User: How can a nanobody grip a site that combines a partly greasy helix with a strand whose backbone offers hydrogen bonds? The target is Acinetobacter sulfurtransferase complex subunit TusB.

Target sequence: MLISTLFLIQSDYSSASTKLVQLQPLLQCSDSVVLMGDAVLHAQHDALQHVERLYVLDTDAALLTPQLPTHIQVISYAQFADICLAHTRCMSIK

Starting nanobody: QVQLVESGGGLVQAGDSLRLSCAASGLTFSPYIMGWFRQAPGREREFVASIHNPDNPYYGTDSVKGRFAISRDNAKNTMYLQMNSLKPEDTAVYYCAANVNVDEDYYLNYWGQGTQVTVSS

Computed backbone of the complex, before any changes:
């Protein structure tokens, strides 16, 4: 049975970069990342470069007004619930 | 150990209502997210509705929104899906699921075994 973790990045803008660097070596190919709140402003962070399933909630996507990064999927709260419950576990990174 | 048990399914006519229940046992804390999903034969699982702690509901499609209402009773650790104006397209096995906080930053997901809803025309 595969363990798949959905990481919820809920860190403040100022701390999120460090948290993403710390997370990067722990990511498995089955894992996914959701950026939330001000952490969305780190969407192009180098630590996220190889994350296949990277999500931003549509309510937070307005912070990226000019152009969305190409590897990020914008999701609704309904899609978030589906994605969350499709993983074996979730971890909040604050 | 956490268990989720669905009930309330059955055979009804188009236009009828049903209320599904999902009783949770073995919980130490209230779930962060509880949700309903459905799967018709030969189709992929479809998100129906979720309720996020404390009581924020979300719905999957416009066809469900306004006809279905999700709620929960924390005293009974039970979630409900009120389904009104049922259509044959709503025919499916309905599953409940819960994302349960087991530590401050750590959550596990649990699924029920499903209850059949059949809507005849």
């Amino acid at each position: 049975m595969l363990i798949s973790t959905l990481f919820l990045i809920q860190s403040d803008y100022s701390s999120a970069s460090t948290k993403l660097v710390q997370l990067q070596p722990l990511l498995q190919c089955s894992d996914s990342v959701v950026l939330m709140g001000d952490a969305v402003l780190h969407a192009q962070h180098d630590a996220l470069q190889h994350v296949e399933r990277l999500y931003v909630l549509d309510t937070d996507a307005a912070l990226l007004t000019p152009q969305l990064p190409t590897h990020i999927q914008v999701i609704s709260y309904a899609q978030f619930a589906d994605i969350c419950l499709a993983h074996t576990r979730c971890m909040s990174i604050k | 150990q956490v268990q989720l048990v669905e009930s309330g399914g059955g055979l009804v006519q188009a236009g009828d209502s049903l209320r599904l229940s999902c009783a949770a046992s073995g919980l130490t804390f209230s779930p962060y997210i509880m949700g309903w999903f459905r799967q018709a034969p030969g189709r992929e699982r479809e998100f129906v509705a979720s309720i996020h702690n404390p009581d924020n509901p979300y719905y999957g499609t416009d066809s469900v929104k306004g006809r279905f209402a999700i709620s929960r009773d924390n005293a009974k650790n039970t979630m409900y899906l009120q389904m009104n104006s049922l259509k044959p397209e709503d025919t499916a096995v309905y599953y409940c699921a819960a994302n349960v906080n087991v530590d401050e930053d750590y959550y596990l997901n649990y699924w029920g075994q499903g209850t059949q809803v059949t809507v005849s025309s």

Reply: It has to fit nonpolar surface while giving buried polar groups partners. Every structure and binding outcome here is a computer prediction, not a measurement. Numbering is sequential along each chain and follows no antibody scheme.

User: What does p.Asn99Arg + p.Asn109Leu do in the binder's CDR3? Asn99 touches target Cys84, and Asn109 hydrogen-bonds to the target backbone at Cys84, His87 and Thr88.

Reply: This candidate ranks far worse, with no reliable pose. Arginine may crowd the helix, and leucine's side chain cannot hydrogen-bond.

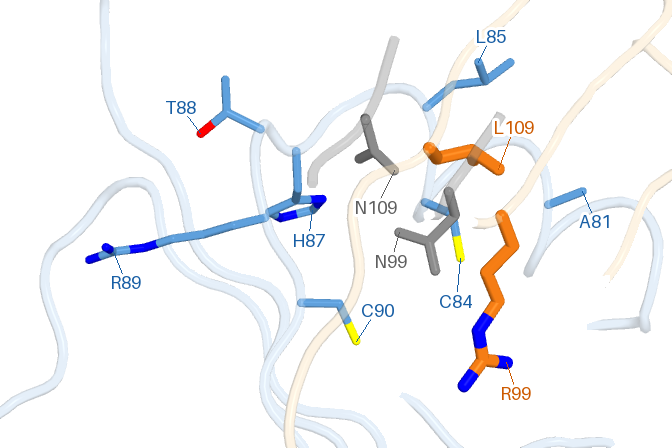
Binder p.Asn99Arg + p.Asn109Leu near target Cys84 and His87, with old side chains gray, new ones orange and target residues blue. Each close-up shows one of several predicted models, with close polar atoms joined by dashes; only those that persist from model to model count as bonds in the text.

User: And p.Tyr58Val + p.Tyr59Ser in CDR2? Tyr58 rests against target Tyr77, while Tyr59 grazes target Ala78.

Reply: A predicted loss. The binder's placement is uncertain, but losing aromatic packing could be the cost.

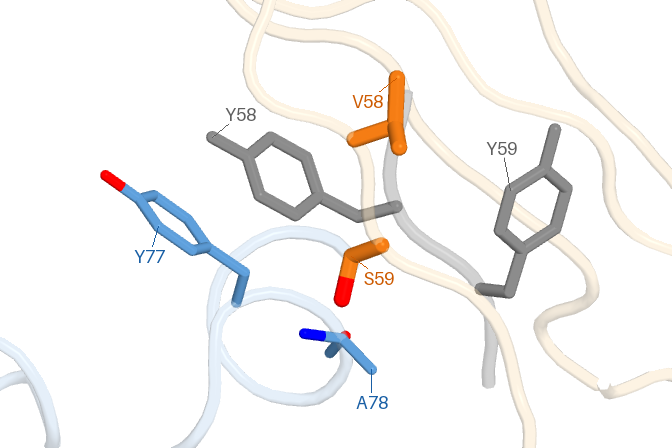
Binder p.Tyr58Val + p.Tyr59Ser beside target Tyr77 and Ala78.

User: What about p.Ala97Trp + p.Ala98Trp + p.Tyr106Leu in CDR3? The alanines lie by target Leu85, and Tyr106 contacts target Arg89 and Met91.

Reply: It comes out far behind in the prediction, without a dependable pose. Two tryptophans may not fit where alanines sit.

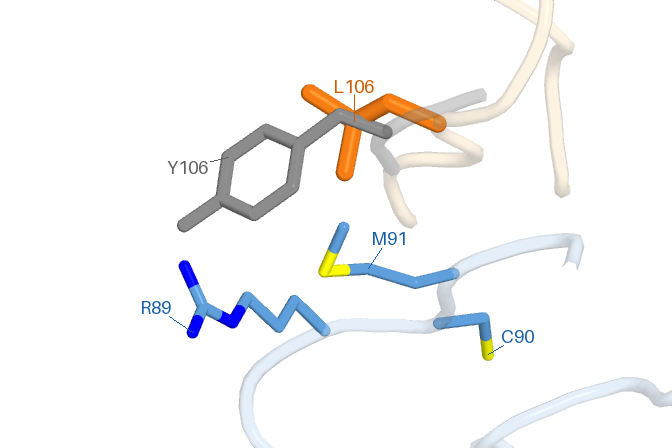
Binder p.Tyr106Leu beside target Arg89 and Met91.

User: And p.Ala97Met + p.Tyr106Val + p.Tyr107Trp? The first two positions again meet target Leu85, Arg89 and Met91, while Tyr107 pairs backbones with target Cys90.

Reply: These edits are expected to hurt badly. No clear pose emerges, so crowding by the two larger residues is only a guess.

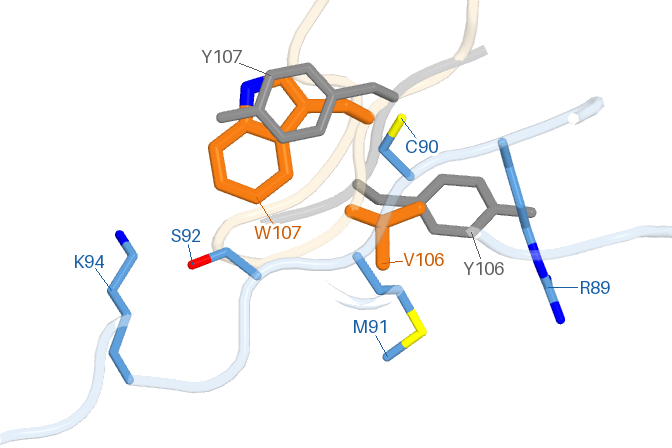
Binder p.Tyr106Val + p.Tyr107Trp along target Arg89 to Ser92.

User: What of p.Asn109Thr alone? Besides its hydrogen bonds, Asn109 leans on target Leu85.

Reply: It ranks better and becomes the working design. Threonine keeps the bonds to target His87 and Thr88, loses the one to Cys84, and nestles against Leu85 and Thr88. Its hydroxyl and methyl probably suit this mix of polar backbone and nonpolar surface. Elsewhere, binder Arg45 loses its salt bridge to target Asp82.

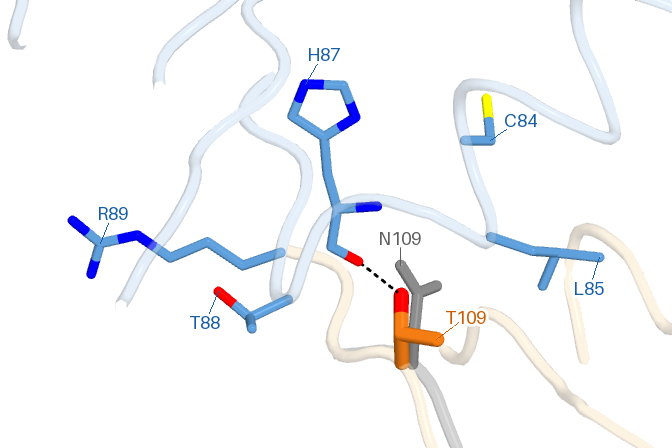
Binder p.Asn109Thr among target Leu85, His87 and Thr88.

User: How about p.Asn99Ala + p.Asp105Asn? Asn99 now only brushes target Cys84, Leu85 and Cys90. Asp105 pairs backbones with target Ser92 and forms a salt bridge with target Lys94.

Reply: A predicted gain, so both carry forward. Asn105 keeps the pairing without the salt bridge, Ala99 makes little contact, and binder Ile33 gains target Phe80. Removing a polar amide beside the helix may help, though neither edit is isolated.

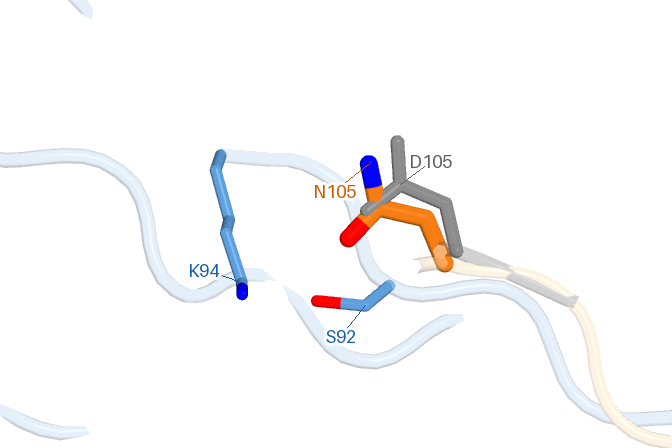
Binder p.Asp105Asn beside target Ser92 and Lys94.

User: And p.Leu108Arg? This CDR3 leucine skims target Thr88 and Arg89.

Reply: It is much less likely to bind, by the model. The contacts are unchanged and don't explain that, although repulsion from target Arg89 is plausible.

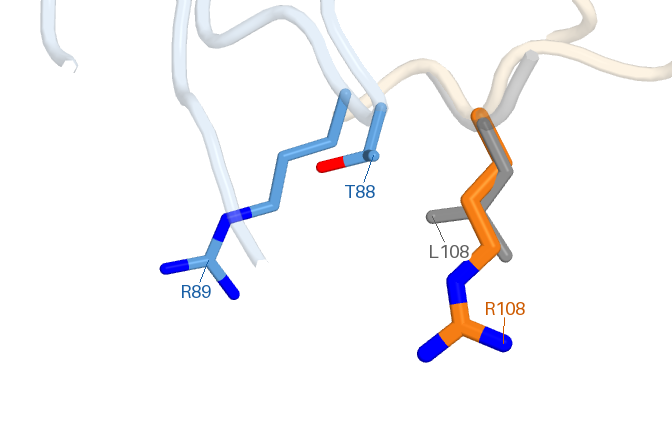
Binder p.Leu108Arg near target Thr88 and Arg89.

User: What about p.Pro31Ile + p.Tyr32Trp + p.His52Phe? In CDR1, Pro31 has no steady contact and Tyr32 grazes target Leu8 and Phe80. In CDR2, His52 meets target Phe80 and Ala81.

Reply: The candidate comes out ahead in the prediction, and all three stay. Trp32 covers target Leu8, Phe80, Cys84 and Cys90, Phe52 adds target Tyr77, and Ile31 remains unengaged. Broader nonpolar coverage probably outweighs the helix contacts that binder Ile33 and Phe47 give up.

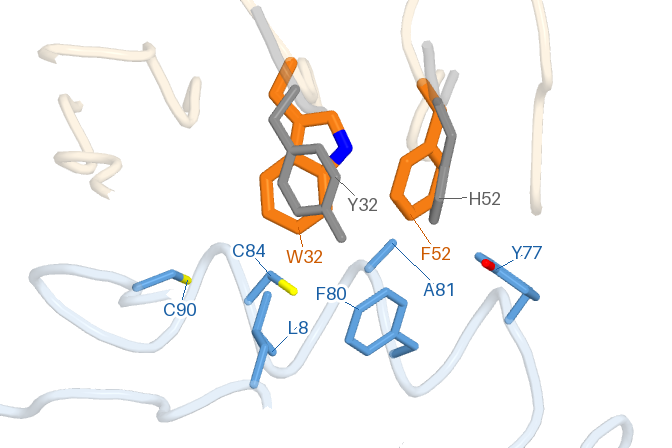
Binder p.Tyr32Trp + p.His52Phe near target Leu8, Tyr77 and Phe80.

User: And p.Tyr58Pro + p.Tyr107Trp + p.Thr109Leu? Tyr58 touches target Tyr77 and Ala78, Tyr107 pairs with target Cys90, and Thr109 bonds to target His87 and Thr88.

Reply: A large predicted loss, with no trustworthy pose. Proline may distort CDR2, and leucine lacks threonine's hydroxyl.

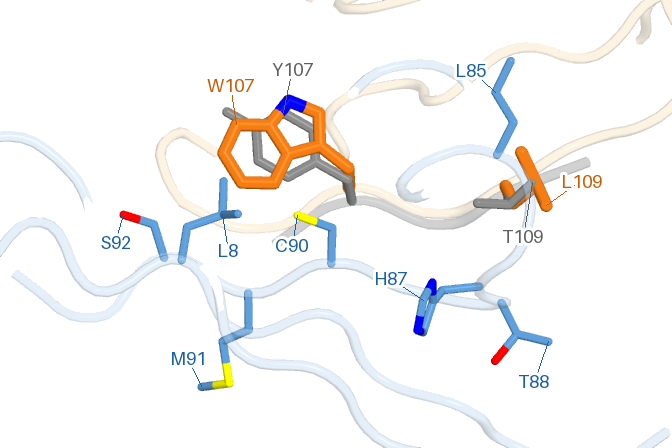
Binder p.Tyr107Trp + p.Thr109Leu near target His87 and Cys90.

User: What does p.Phe52Trp do? Phe52 sits against target Tyr77, Phe80 and Ala81.

Reply: It ranks worse. Tryptophan touches the same residues, so the contacts offer no explanation; perhaps the larger ring fits less comfortably.

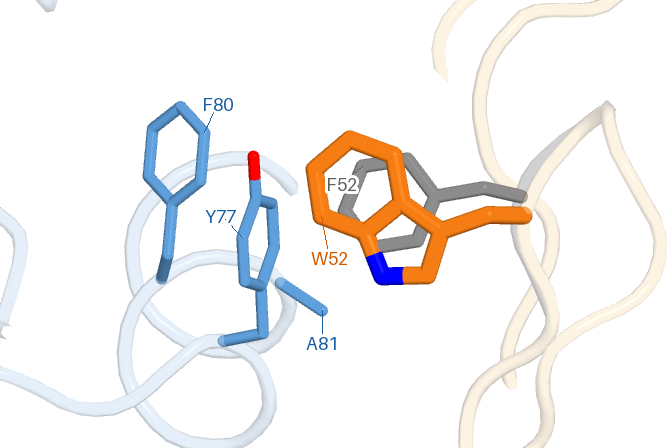
Binder p.Phe52Trp against target Tyr77, Phe80 and Ala81.

User: How about p.Trp32Phe + p.Ala98Pro + p.Leu108Phe? Trp32 covers the patch around target Leu8 and Phe80, while the others lightly touch target Leu85, Thr88 and Arg89.

Reply: The prediction puts it far behind and settles on no pose. A smaller ring at 32 may cover less, and proline may bend the base of CDR3.

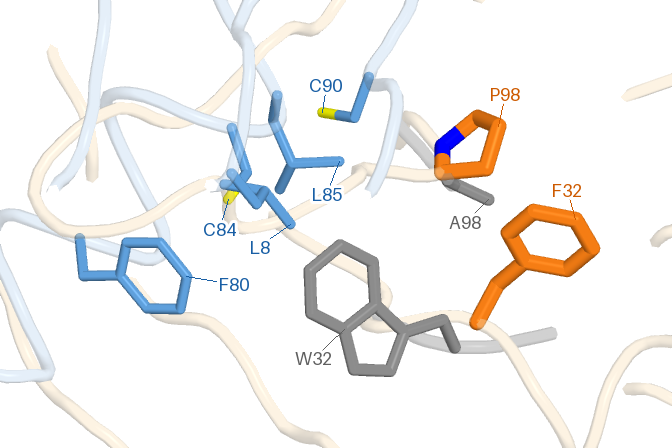
Binder p.Trp32Phe + p.Ala98Pro, laid onto the earlier design's pose, near target Phe80 and Leu85.

User: And p.Ile33Leu + p.Tyr107Pro + p.Thr109Ala? Ile33 contacts target Cys84 and Leu85, and the others bond to the target backbone at Cys90, His87 and Thr88.

Reply: This ranks far worse, its placement unresolved. Proline has no backbone NH, so it could break the strand pairing, and alanine removes a hydroxyl.

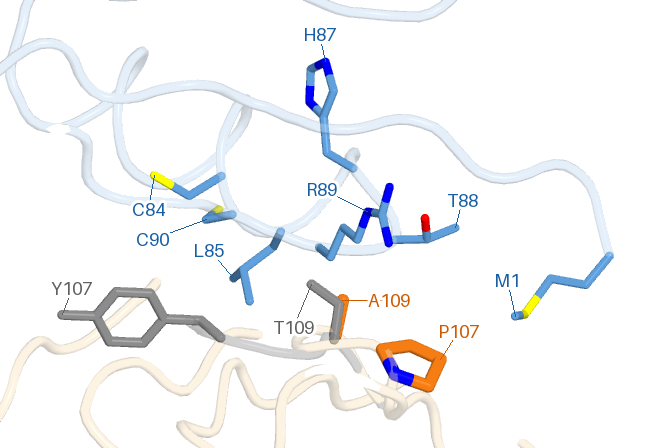
Binder p.Tyr107Pro + p.Thr109Ala, superposed on the earlier design's pose, near target His87 and Cys90.

User: What of p.Asn105Asp + p.Tyr106Phe + p.Thr109Leu? Their current hydrogen-bond partners include target Ser92, Arg89 and His87, respectively.

Reply: The predicted loss is large. The salt bridge to target Lys94 returns, but the bonds to Arg89 and His87 vanish. Leucine may leave polar backbone covered and unpartnered.

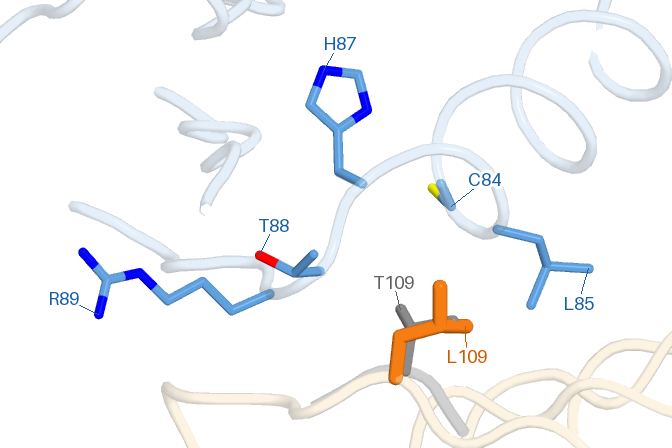
Binder p.Thr109Leu among target Leu85, His87 and Thr88.

User: And p.Ile33Tyr + p.Ser50Gly + p.Phe52Gly? All face the helix: Ile33 at target Cys84 and Leu85, Ser50 faintly at target Ala81, Phe52 around target Phe80.

Reply: By the model, binding is far less likely, and no pose is convincing. The glycines remove packing and may loosen CDR2, while tyrosine could crowd the helix.

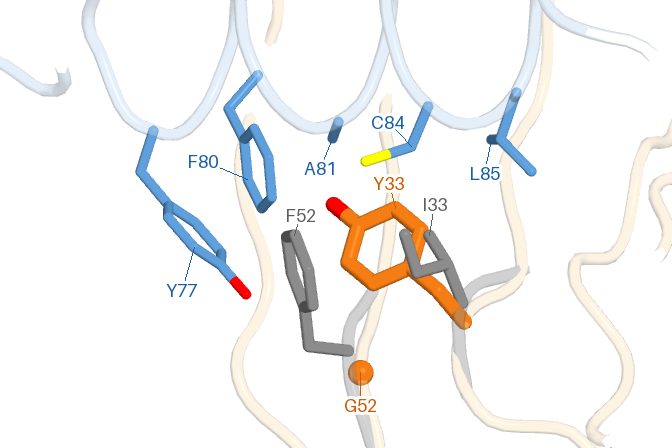
Binder p.Ile33Tyr + p.Phe52Gly facing target Phe80, Cys84 and Leu85.

User: What about p.Phe52Tyr, at the ring touching target Tyr77, Phe80 and Ala81?

Reply: It ranks far worse. Tyrosine keeps those contacts and even adds hydrogen bonds to the target backbone at Tyr77 and Ala81. Burying its hydroxyl may cost more than those bonds repay.

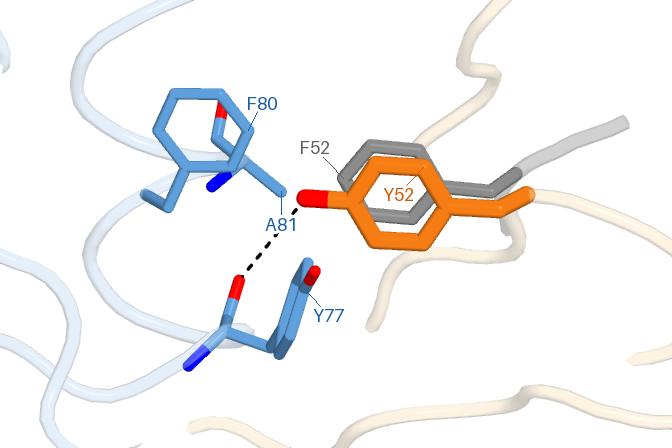
Binder p.Phe52Tyr against target Tyr77, Phe80 and Ala81.

User: And p.Tyr107Ser? Tyr107 both lies against target Cys90 and pairs with its backbone.

Reply: The ranking is about level, so the working design keeps tyrosine. Serine loses the packing but retains the pairing, and binder Asn105 gains a hydrogen bond to target Lys94. The backbone seems to matter more here than the ring.

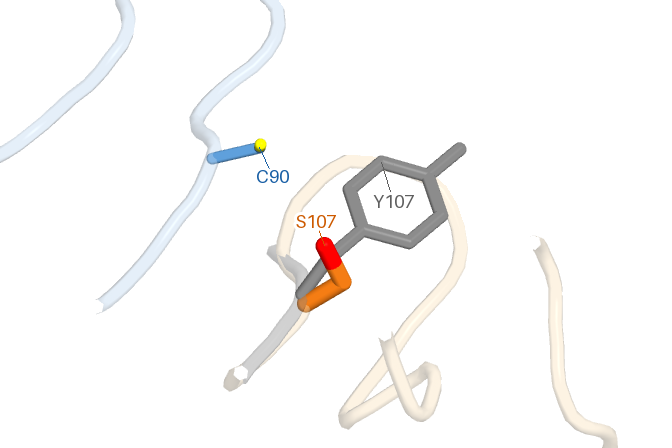
Binder p.Tyr107Ser beside target Cys90.

User: How about p.Tyr58Ser + p.Tyr107Trp + p.Thr109Leu? Their present partners include target Tyr77, Cys90 and His87, respectively.

Reply: Together they are expected to hurt greatly. Trp107 adds target Leu8, Met91 and Ser92, but that apparently cannot offset losing the packing against target Tyr77 and the bond to His87.

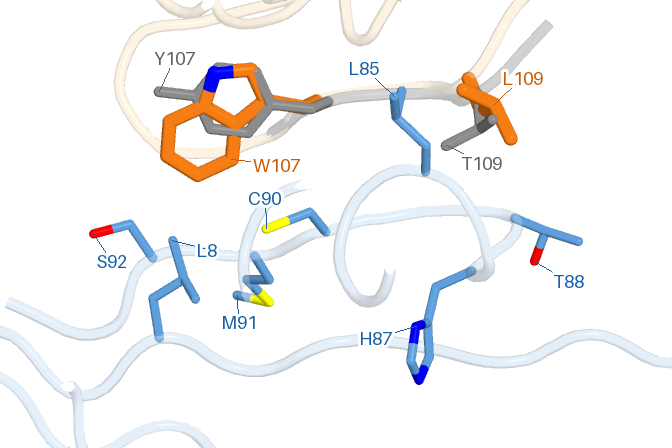
Binder p.Tyr107Trp + p.Thr109Leu near target Leu8, His87 and Met91.

User: And p.Ala99Val + p.Asn105Asp + p.Tyr106Pro? Ala99 grazes target Leu85, Asn105 pairs with target Ser92, and Tyr106 contacts target Arg89 and Met91.

Reply: It falls far behind in the prediction. Valine packs against target Cys84 and Leu85, but the backbone bond to Ser92 goes, as does packing around Cys90. Proline probably disturbs the strand pairing.

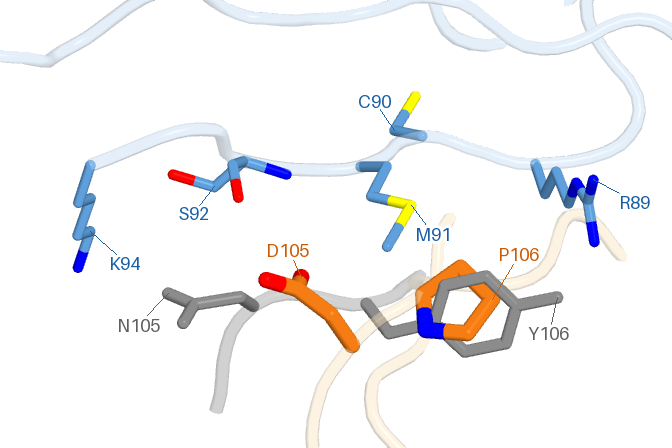
Binder p.Asn105Asp + p.Tyr106Pro along target Arg89 to Ser92.

User: What about p.Pro54Asp + p.Asn56Ser + p.Tyr106Ile? The two CDR2 residues make no lasting contact, while Tyr106 hydrogen-bonds to target Arg89 and touches target Met91.

Reply: This ranks better, and all three are kept. Ile106 holds only target Met91, binder Leu108 settles against target Arg89, and binder Trp32 loses target Cys90. Asp54 and Ser56 remain unengaged. Branched isoleucine may favor a strand shape, but the CDR2 edits could also contribute.

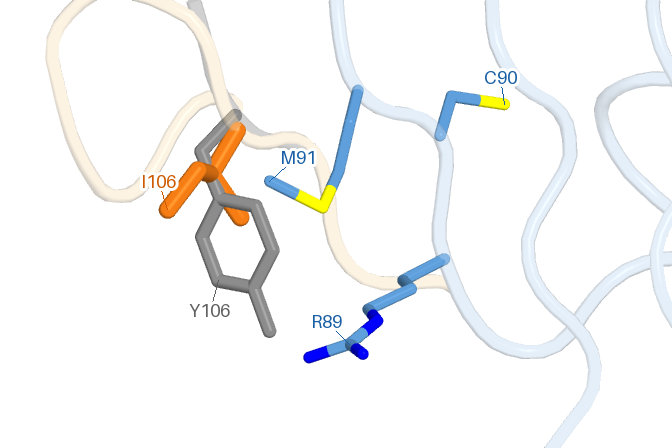
Binder p.Tyr106Ile beside target Arg89 and Met91.

User: Which design is best overall, and what does this target want?

Reply: The working design now ranks far better than the start, with a confidently predicted interface. It carries p.Pro31Ile + p.Tyr32Trp + p.His52Phe + p.Pro54Asp + p.Asn56Ser + p.Asn99Ala + p.Asp105Asn + p.Tyr106Ile + p.Asn109Thr.

Final sequence: QVQLVESGGGLVQAGDSLRLSCAASGLTFSIWIMGWFRQAPGREREFVASIFNDDSPYYGTDSVKGRFAISRDNAKNTMYLQMNSLKPEDTAVYYCAAAVNVDENIYLTYWGQGTQVTVSS

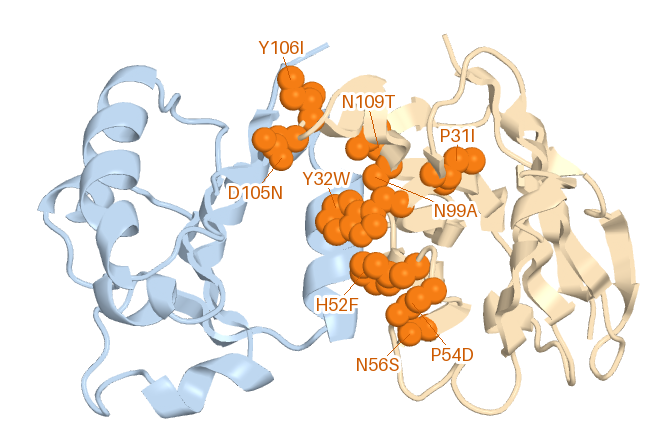
The whole final complex, with the target pale blue, the binder pale orange and side chains that differ from the start as orange spheres.

The predictions favor nonpolar cover for the target helix, from binder Trp32, Ile33, Phe52 and Tyr58 with framework Phe37 and Phe47. At 52, phenylalanine is preferred to both tryptophan and tyrosine. Along the target strand and adjoining loop, they favor backbone pairing through binder 105, 107 and 109, with threonine at 109 supplying both a hydroxyl and packing. Isoleucine is accommodated at 106, and the ring at 107 appears dispensable.

They disfavor arginine at binder 108. Leucine at 109, prolines in CDR3 and bulk at 97 to 99 also look worth avoiding, though that evidence comes only from combined edits. An extra hydrogen bond or salt bridge does not by itself ensure a predicted gain.